# Recognition of a Sinomicrobium helix-turn-helix protein by a nanobody

The starting design was a 125-residue nanobody that rested its CDR2 and CDR3 loops against a largely helical surface of the target, an HTH cro/C1-type domain-containing protein from Sinomicrobium.

Target sequence: MDKNDFNRLLGSFVKARRLERKWSQSVLAARAGNNYQNISAIERGEVSPTLYWICEKLAPALETDPKEFISELFSYMAKERAGRK

Starting nanobody: DVQLVESGGGLVNPGGSLRLSCAASGRISSDQVMGWFRQAPGKEREFVVAILRSYKFSDAVSLEGRFTISRDNAKNTVYLQINSLRPEDTAVYYCASEGDGGQNSGNPPELMDYWGQGTLVTVSS

Predicted starting complex, target first:
């Protein structure tokens, strides 16, 4: 999986988690200490967030243990790759 | 510029099932949210269910799992399976889709840029 594919899947994963909570991008941004334009870029797969930011800002903002967040992300990515037949 | 056309509505008895279809005139990426809404006579339009890649979103409590969305990318179509139909499910059902233009700050319905004209589902009382 190349970097662009990874970023798109991460972006849709973050978007799904936000939509489950019925939050706007501005709400997620405020919780993660970021602005909504950066959240939008992440969700569109245009940027690669650092591991630090994912573990220390994003996962806690989504009320998710960082270990579980990463585990769920990889399960999601595996499911999406398997569905590509 | 994308047009959505719903079909499959009709008159059904309580406890019955229907499958609604929504065909898009242009390609809609699996990264674009698609969903179903409904509007009963005299009520506000309400969110039913949406899909983003493998994620499905619904108000599971109020809908009791009776509404299932699926997407067929090869046919450029999204479906709504409605089971155990009740008289209160009588409504016009609308298909909606997120655009690719990047104004994605909200969630349904504000997230949706394209809307169909609707298909009527009537459940006899």
């Amino acid at each position: 999986m190349d970097k662009n594919d990874f970023n798109r899947l991460l972006g849709s994963f973050v978007k799904a988690r936000r939509l489950e909570r019925k939050w706007s991008q501005s709400v997620l941004a405020a919780r993660a200490g970021n602005n909504y334009q950066n959240i939008s870029a992440i969700e569109r797969g245009e940027v690669s967030p650092t591991l630090y930011w994912i573990c220390e800002k994003l996962a806690p903002a989504l009320e998710t243990d960082p270990k579980e967040f990463i585990s769920e992300l990889f399960s999601y990515m595996a499911k999406e790759r398997a569905g590509r037949k | 510029d994308v047009q959505l056309v719903e079909s499959g509505g009709g008159l059904v008895n309580p406890g019955g099932s229907l499958r609604l279809s929504c065909a898009a005139s242009g390609r809609i990426s699996s990264d674009q949210v698609m969903g179903w809404f409904r509007q009963a006579p005299g009520k506000e339009r309400e969110f039913v269910v949406a899909i983003l890649r493998s994620y499905k979103f619904s108000d599971a409590v109020s809908l009791e799992g009776r509404f299932t969305i699926s997407r067929d990318n090869a046919k450029n179509t999204v479906y709504l399976q409605i089971n155990s139909l009740r008289p209160e499910d009588t409504a016009v059902y609308y298909c909606a889709s997120e655009g690719d233009g990047g104004q994605n700050s909200g969630n349904p319905p504000e997230l949706m840029d394209y809307w169909g004209q609707g298909t009527l589902v009537t459940v006899s009382s």

All structures and effects on binding were computed rather than measured. Numbering is sequential along each chain and follows no antibody scheme.

In CDR2, Leu52, Tyr55 and Phe57 surrounded the target's Ala16, while Arg53 and Ser54 made polar contacts with target Glu80. In CDR3, Glu98 formed a salt bridge with target Lys15, Leu111 leaned on target Leu19, and residues 105 to 107 hydrogen-bonded to the target's Gln25, Arg18 and Lys22. This design was the first reference, the term used here for the best design so far, from which each mutant was made and against which it was judged.

## The two contacting loops

The mutant carrying Ser54Gln, Asn104Ile and Ser105Lys was expected to be a weaker binder. Gln54 reached the target's Tyr76 and Lys79, Ile104 met target Tyr36, and Lys105 kept the backbone pairing with target Gln25. However, the binder's Arg53 and Tyr55 lost their packing against target Leu9 and Phe13, respectively, which may have outweighed the additions.

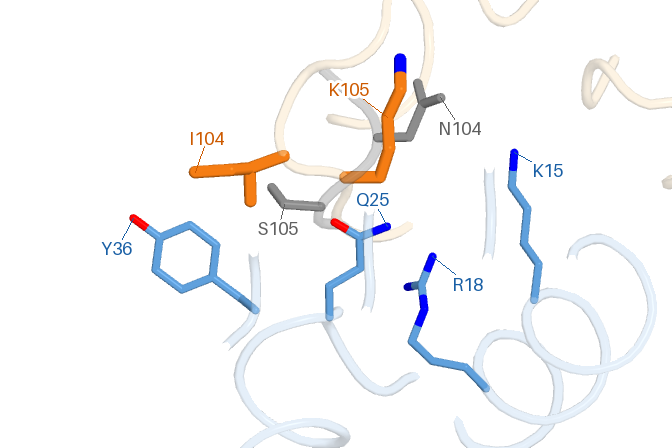
Ser105Lys and Asn104Ile, with old side chains in gray, new ones in orange, and target Lys15, Arg18, Gln25 and Tyr36 in blue. These views use one predicted model apiece and draw its polar contacts as dashes; the text goes by what most predictions agree on, which may be fewer bonds.

Combining Ser54Lys with Glu98Phe was expected to give a much weaker binder. No reliable complex emerged, so only the old contacts offered clues. Ser54 had hydrogen-bonded to target Glu80, and Glu98 had paired with target Lys15 through a charge that phenylalanine lacks.

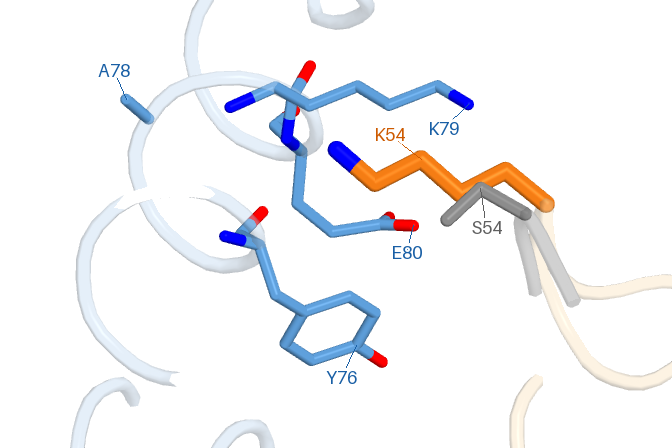
Ser54Lys, with the mutant laid onto the reference pose, near target Tyr76, Lys79 and Glu80.

With Leu52Ile and Phe57Ile, the nanobody was expected to be a much stronger binder. Ile52 kept the contacts with target Lys15 and Ala16 and added Ser12, while Ile57 covered the target's Ala16, Leu19 and Glu20 as phenylalanine had. Nearby, binder Tyr55 gained packing and a hydrogen bond with target Glu20, and binder Leu111 reached target Lys15. The compact, branched isoleucines may have let the loop settle more snugly on the helix, although their contributions could not be separated. This mutant became the reference.

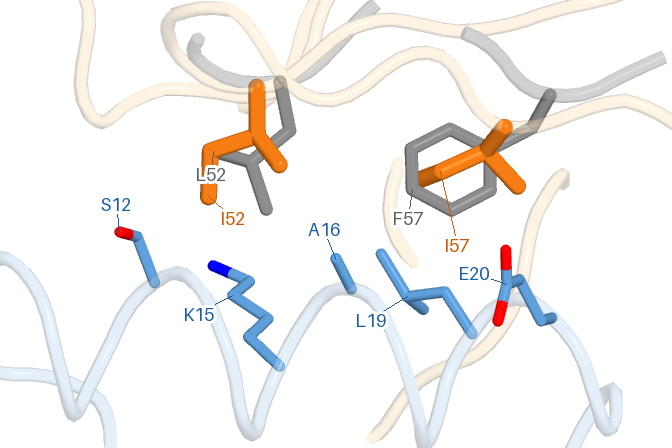
Leu52Ile and Phe57Ile beside target Ser12, Lys15, Ala16, Leu19 and Glu20.

## The polar contacts around target Glu80 and Gln25

A weaker binder was expected from Ser30Arg, Arg53Gly and Ser105Thr. Glycine gave up the packing of Arg53 against target Leu9 and its salt bridge with target Glu80. Arg30, at a previously unengaged CDR1 position, formed its own bridge to that glutamate, and Thr105 lay against target Gln25 and Tyr36. A charge supplied from another loop apparently did not make up for what was lost.

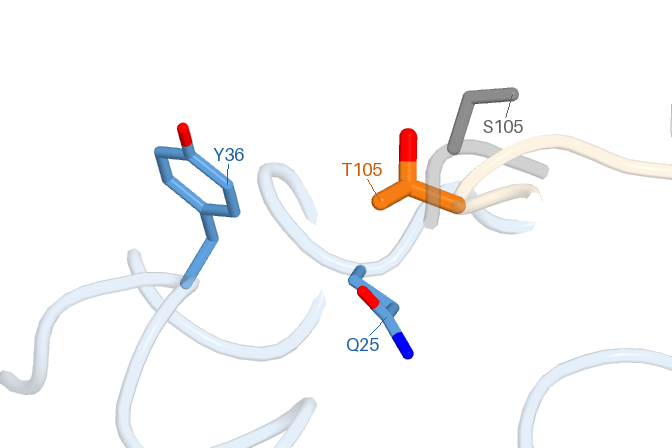
Ser105Thr next to target Gln25 and Tyr36.

Ile57Lys, Asn104Tyr and Pro108Trp together were expected to make a far weaker binder. The mutant could not be placed on the target with confidence. In the reference, Ile57 and Pro108 had both touched target Leu19, and the backbone of Asn104 had bonded to target Gln25. A charge and a bulky ring may have been hard to accommodate around the nonpolar leucine.

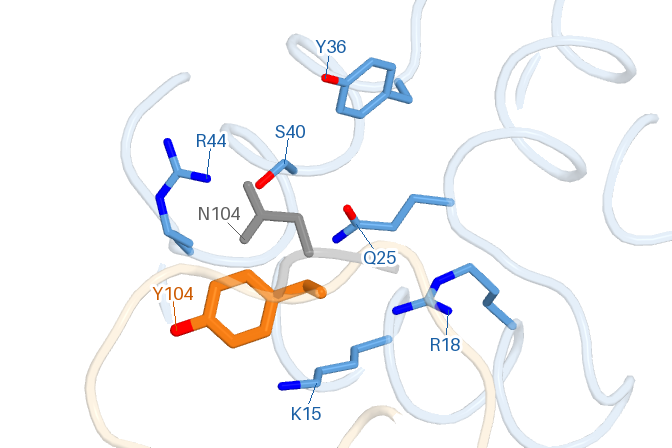
Asn104Tyr among target Arg18, Gln25, Tyr36, Ser40 and Arg44.

For Arg53Tyr with Tyr55Asn, the expectation was a much weaker binder, and its position on the target was uncertain. Tyrosine at 53 could not reproduce the salt bridge to target Glu80. Asparagine at 55 was probably too short to replace a ring that had touched the target's Phe13, Ala16 and Tyr76 while hydrogen-bonding to its Arg17 and Glu20.

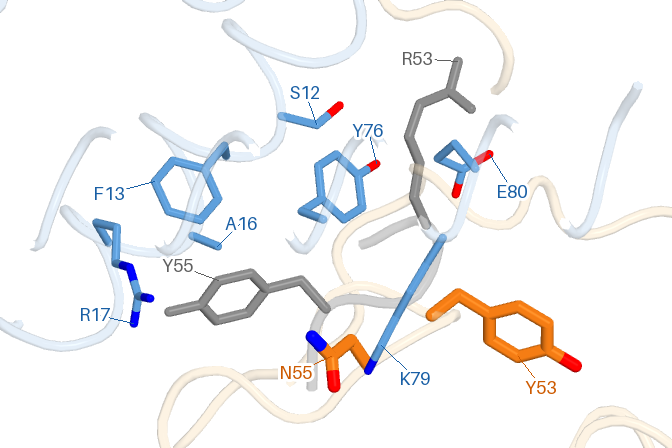
Arg53Tyr and Tyr55Asn with target Phe13, Ala16, Arg17, Tyr76 and Glu80.

The pair Ser54Ile and Asp59Glu was expected to yield a weaker binder. Glu59 preserved the salt bridge that aspartate had made with target Lys22. Ile54 added packing against target Tyr76 and Glu80 and kept its backbone bond to the latter, but lost the side-chain hydrogen bond. The missing hydroxyl, a good partner for a carboxylate, was a plausible cause.

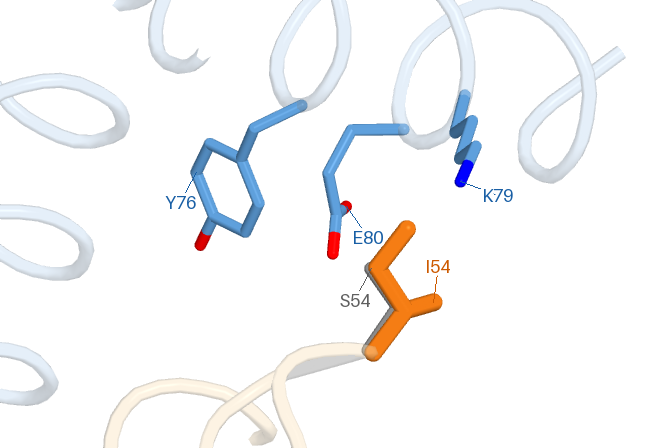
Ser54Ile beside target Tyr76, Lys79 and Glu80.

The mutant with Ser54Thr, Ser105Thr and Asp113Ala was expected to be a stronger binder. Threonine adds a methyl group while retaining a hydroxyl, and Thr54 kept the hydrogen bonds to target Glu80 while shifting its packing there from target Lys79. Thr105 held its backbone bond to target Arg18 but lost the pairing with target Gln25. Binder Asn104 now bonded to the backbone of target Gln25 and Ser26, whereas binder Gly106 and Asn107 released target Arg18 and Lys22. Position 113 made no lasting contact in either form. No single mutation could be credited, and all three passed into the new reference.

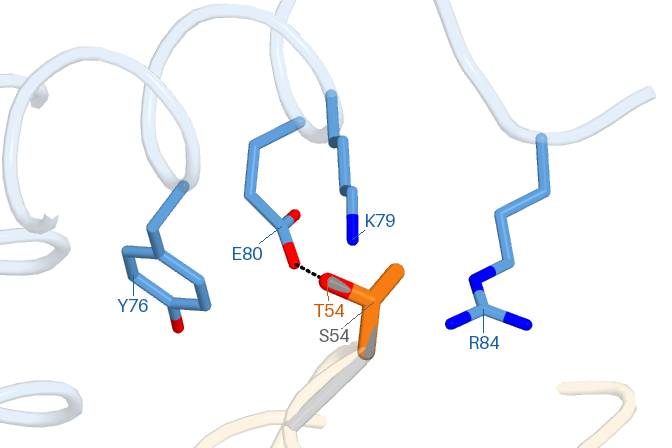
Ser54Thr near target Tyr76, Lys79, Glu80 and Arg84.

Introducing Gln103Met and Thr105His was expected to produce a weaker binder. Position 103 went from slight contact to none that persisted. His105 hydrogen-bonded to target Gln25 and rested on target Tyr36, but binder Asn104 lost its bonds to target Gln25 and Ser26. The neighbouring positions 104 and 105 seemed to compete for the same patch.

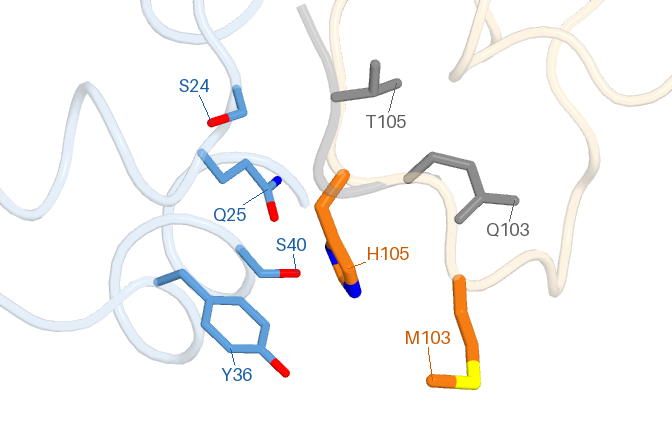
Thr105His and Gln103Met with target Ser24, Gln25, Tyr36 and Ser40.

## CDR2 against the target helices

Tyr55Trp with Asn104Asp was expected to be a far weaker binder. Tryptophan still touched the target's Phe13, Ala16 and Tyr76 and bonded to its Glu20, but it lay against target Arg17 without the former hydrogen bond. Asp104 lost the bonds to target Gln25 and Ser26 and only grazed that region. Either loss could have mattered.

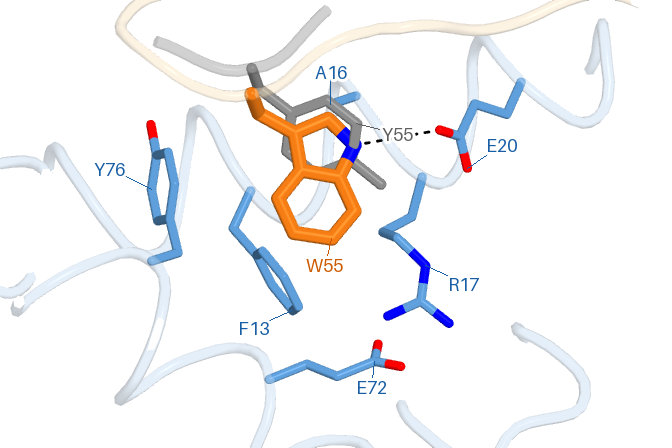
Tyr55Trp among target Phe13, Ala16, Arg17, Glu20 and Tyr76.

After Arg53Trp and Lys56Arg, the design was expected to be a weaker binder. Trp53 spread over the target's Arg8, Leu9, Tyr76 and Glu80, removing a close approach of positive charges at Arg8 but also the salt bridge to Glu80. Position 56 remained marginal, and binder Ile52 lost contact with target Lys15. Broader packing appeared to be a poor exchange for the ion pair.

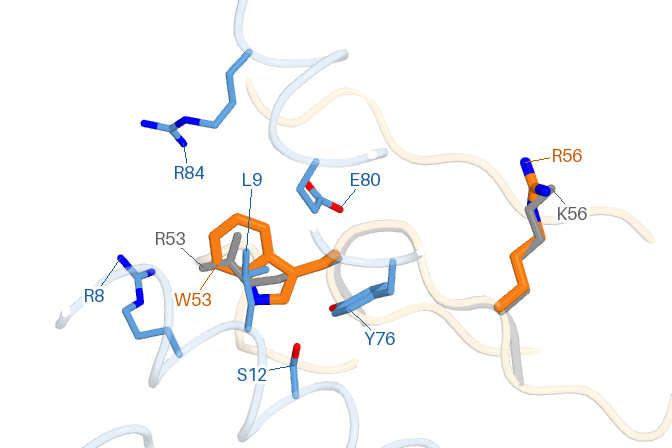
Arg53Trp and Lys56Arg with target Arg8, Leu9, Tyr76 and Glu80.

A much weaker binder was expected when Asp31Ile accompanied Ile52Phe. The modelling found no dependable arrangement for this mutant. Asp31 in CDR1 had formed a salt bridge with target Arg8, which isoleucine could not maintain. Ile52 had fitted against target Ser12 and Lys15, where a phenyl ring may have been too large.

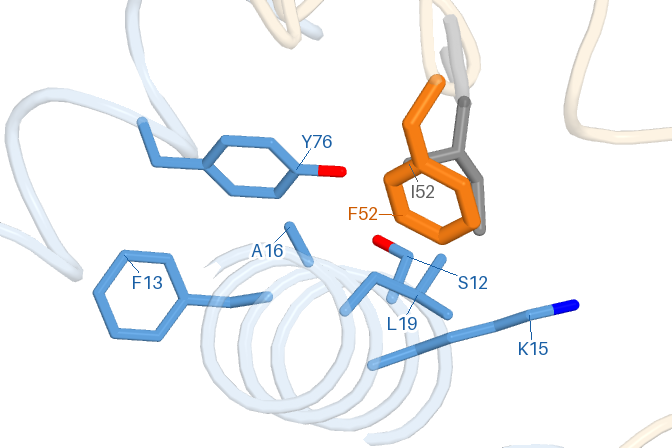
Ile52Phe beside target Ser12, Lys15, Ala16 and Leu19.

Tyr55Arg and Asn104Asp were expected to make the nanobody a much weaker binder. Here Asp104 retained the contacts of asparagine. Arg55 kept much of the tyrosine's packing and formed a salt bridge with target Glu20, but brought its positive charge close to target Arg17. A neutral hydroxyl probably suited these oppositely charged neighbours better, though a cost from the new charge at 104 could not be excluded.

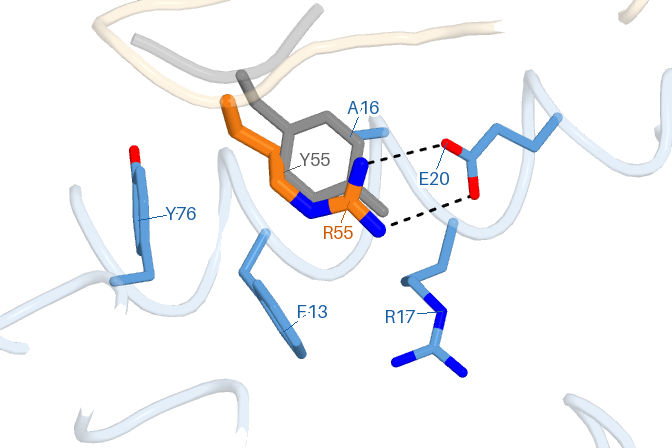
Tyr55Arg with target Phe13, Ala16, Arg17, Glu20 and Tyr76.

The combination of Arg53Ile, Ile57Phe and Asp59Gln was expected to be a far weaker binder, and no trustworthy complex was obtained. It removed the arginine that had paired with target Glu80 and restored the starting ring at the position facing target Ala16, Leu19 and Glu20. Asp59 had only brushed target Lys22 in this reference, making its replacement a less obvious cause.

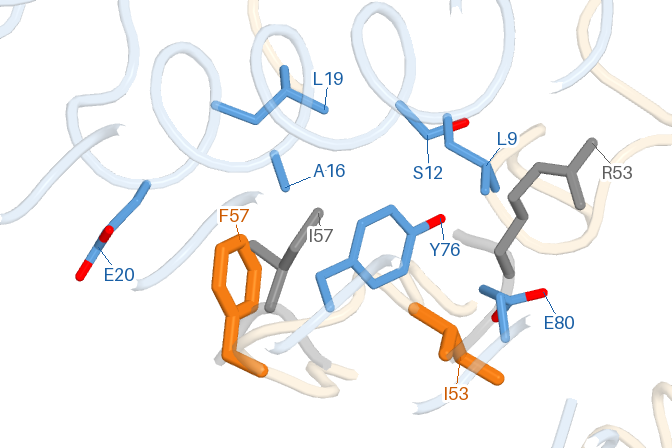
Ile57Phe and Arg53Ile with target Leu9, Ala16, Leu19, Glu20 and Glu80.

## Hydrogen bonds and ion pairs across the loops

With Asp31Ile, Thr54Leu and Asn104Ser, a much weaker binder was expected. Its placement was unresolved, but each mutation altered a polar contact: Asp31 with target Arg8, Thr54 with target Glu80, and Asn104 with target Gln25 and Ser26. The two nonpolar side chains could form no equivalent bonds, and serine may have lacked the reach.

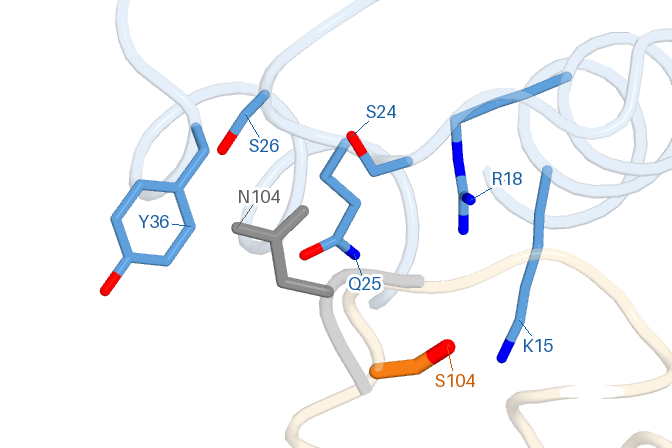
Asn104Ser, with the mutant laid onto the reference pose, near target Ser24, Gln25, Ser26 and Tyr36.

The Arg53Gly and Asn104Asp mutant was expected to be a far weaker binder. Gly53 made only glancing contact with target Tyr76 and Glu80. Asp104 left target Gln25 and Ser26 for a salt bridge with target Arg18, close to the like charge of target Glu43. Binder Thr105 lost its bond to that arginine, and binder Leu111 came away from target Leu19. New ion pairs, including one between binder Asp59 and target Lys22, apparently did not compensate.

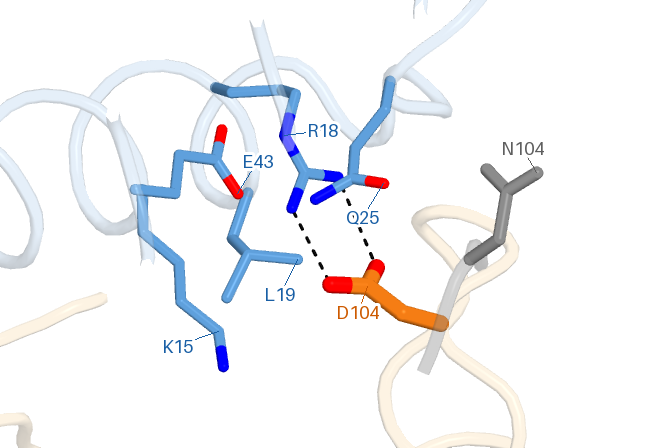
Asn104Asp, with the reference binder laid onto the mutant's pose, near target Arg18, Leu19, Gln25 and Glu43.

Together, Tyr55Phe, Glu98Ala and Gly101Ser were expected to give a much weaker binder. Its geometry could not be established. The mutations deleted both the hydroxyl that had bonded to target Arg17 and Glu20 and the carboxylate that had paired with target Lys15, and either could have been responsible. Gly101 had scarcely reached target Arg44.

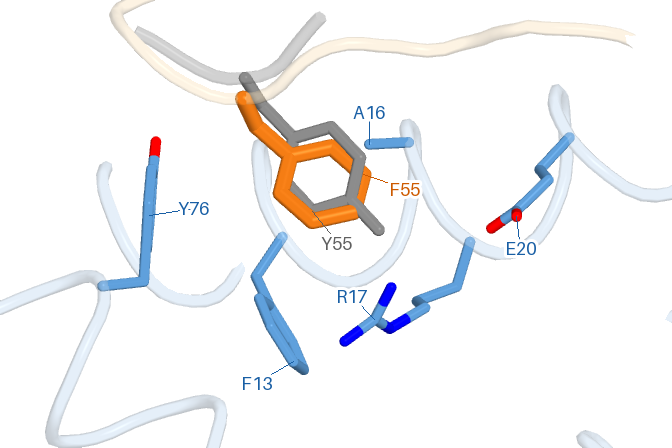
Tyr55Phe beside target Phe13, Ala16, Arg17, Glu20 and Tyr76.

For Arg53Ser, Asp59Ser and Asn104Asp, the expected result was a far weaker binder. Asp104 kept the hydrogen bonds to target Gln25 and Ser26, though not the packing against target Tyr36, and position 59 had little contact to lose. The clearest change was at Ser53, which neither lay against target Leu9 nor formed a salt bridge with target Glu80.

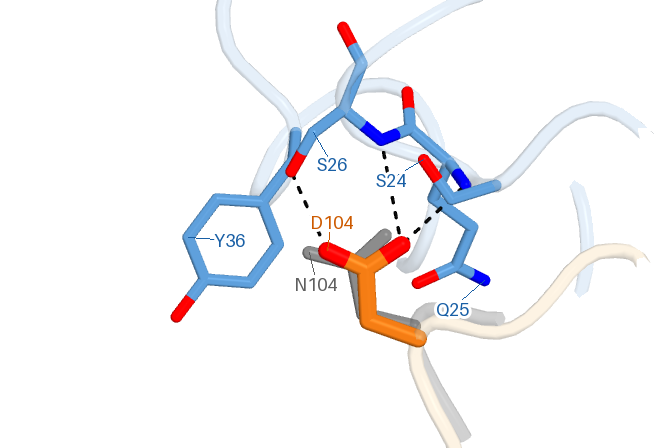
Asn104Asp next to target Ser24, Gln25, Ser26 and Tyr36.

The mutant bearing Arg53Tyr, Asp59Tyr and Gln103His was expected to be a much weaker binder. All three rings found partners on the target: Tyr53 met Leu9, Ser12, Tyr76 and Glu80, Tyr59 touched Glu20 and Lys22 and bonded to the Leu19 backbone, and His103 reached Arg44. Yet the salt bridge to target Glu80 disappeared, as did the bonds from binder Asn104 to the target backbone. The added packing seemed to be worth less than these polar contacts.

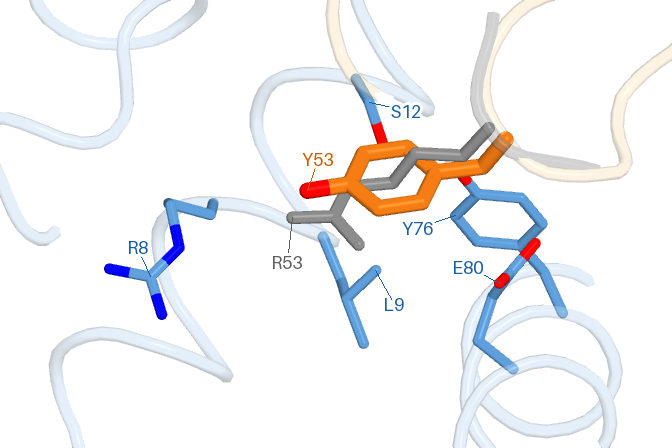
Arg53Tyr among target Arg8, Leu9, Ser12, Tyr76 and Glu80.

## The interface as a whole

The best design carried Leu52Ile, Ser54Thr, Phe57Ile, Ser105Thr and Asp113Ala. It was expected to be a much stronger binder than the starting nanobody, and its interface was predicted with confidence.

Final nanobody: DVQLVESGGGLVNPGGSLRLSCAASGRISSDQVMGWFRQAPGKEREFVVAIIRTYKISDAVSLEGRFTISRDNAKNTVYLQINSLRPEDTAVYYCASEGDGGQNTGNPPELMAYWGQGTLVTVSS

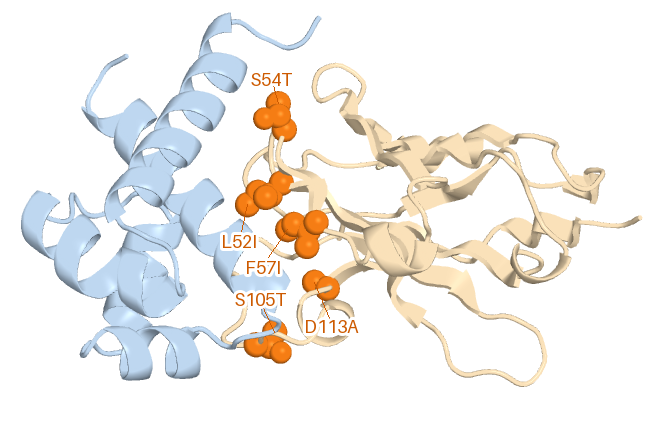
The final complex, with the target in pale blue, the binder in pale orange, and side chains that differ from the start as orange spheres.

The predictions favored a binder with compact nonpolar side chains against the target helix from Ser12 to Glu20, here isoleucines at 52 and 57. Between them they favored Tyr55, whose ring met the target's Phe13, Ala16 and Tyr76 and whose hydroxyl served its Arg17 and Glu20. Target Glu80 was best matched by Arg53 and a small hydroxyl-bearing residue at 54. Binder Asp31 and Glu98 answered the positive charges of target Arg8 and Lys15, and binder Leu111 covered target Leu19. In CDR3, the neutral amide of Asn104 engaged target Gln25 and Ser26, while the Thr105 backbone held target Arg18.

The predictions disfavored mutants with an aromatic ring at 52, a ring or charge at 57, larger side chains at 54, or any tested replacement of Asp31, Arg53, Tyr55, Glu98 or Asn104. Because the mutations always came in groups, these preferences remained inferences. In general, predicted binding benefited from modest changes of shape that preserved the salt bridges and hydroxyl contacts, and suffered when those were traded for bulk.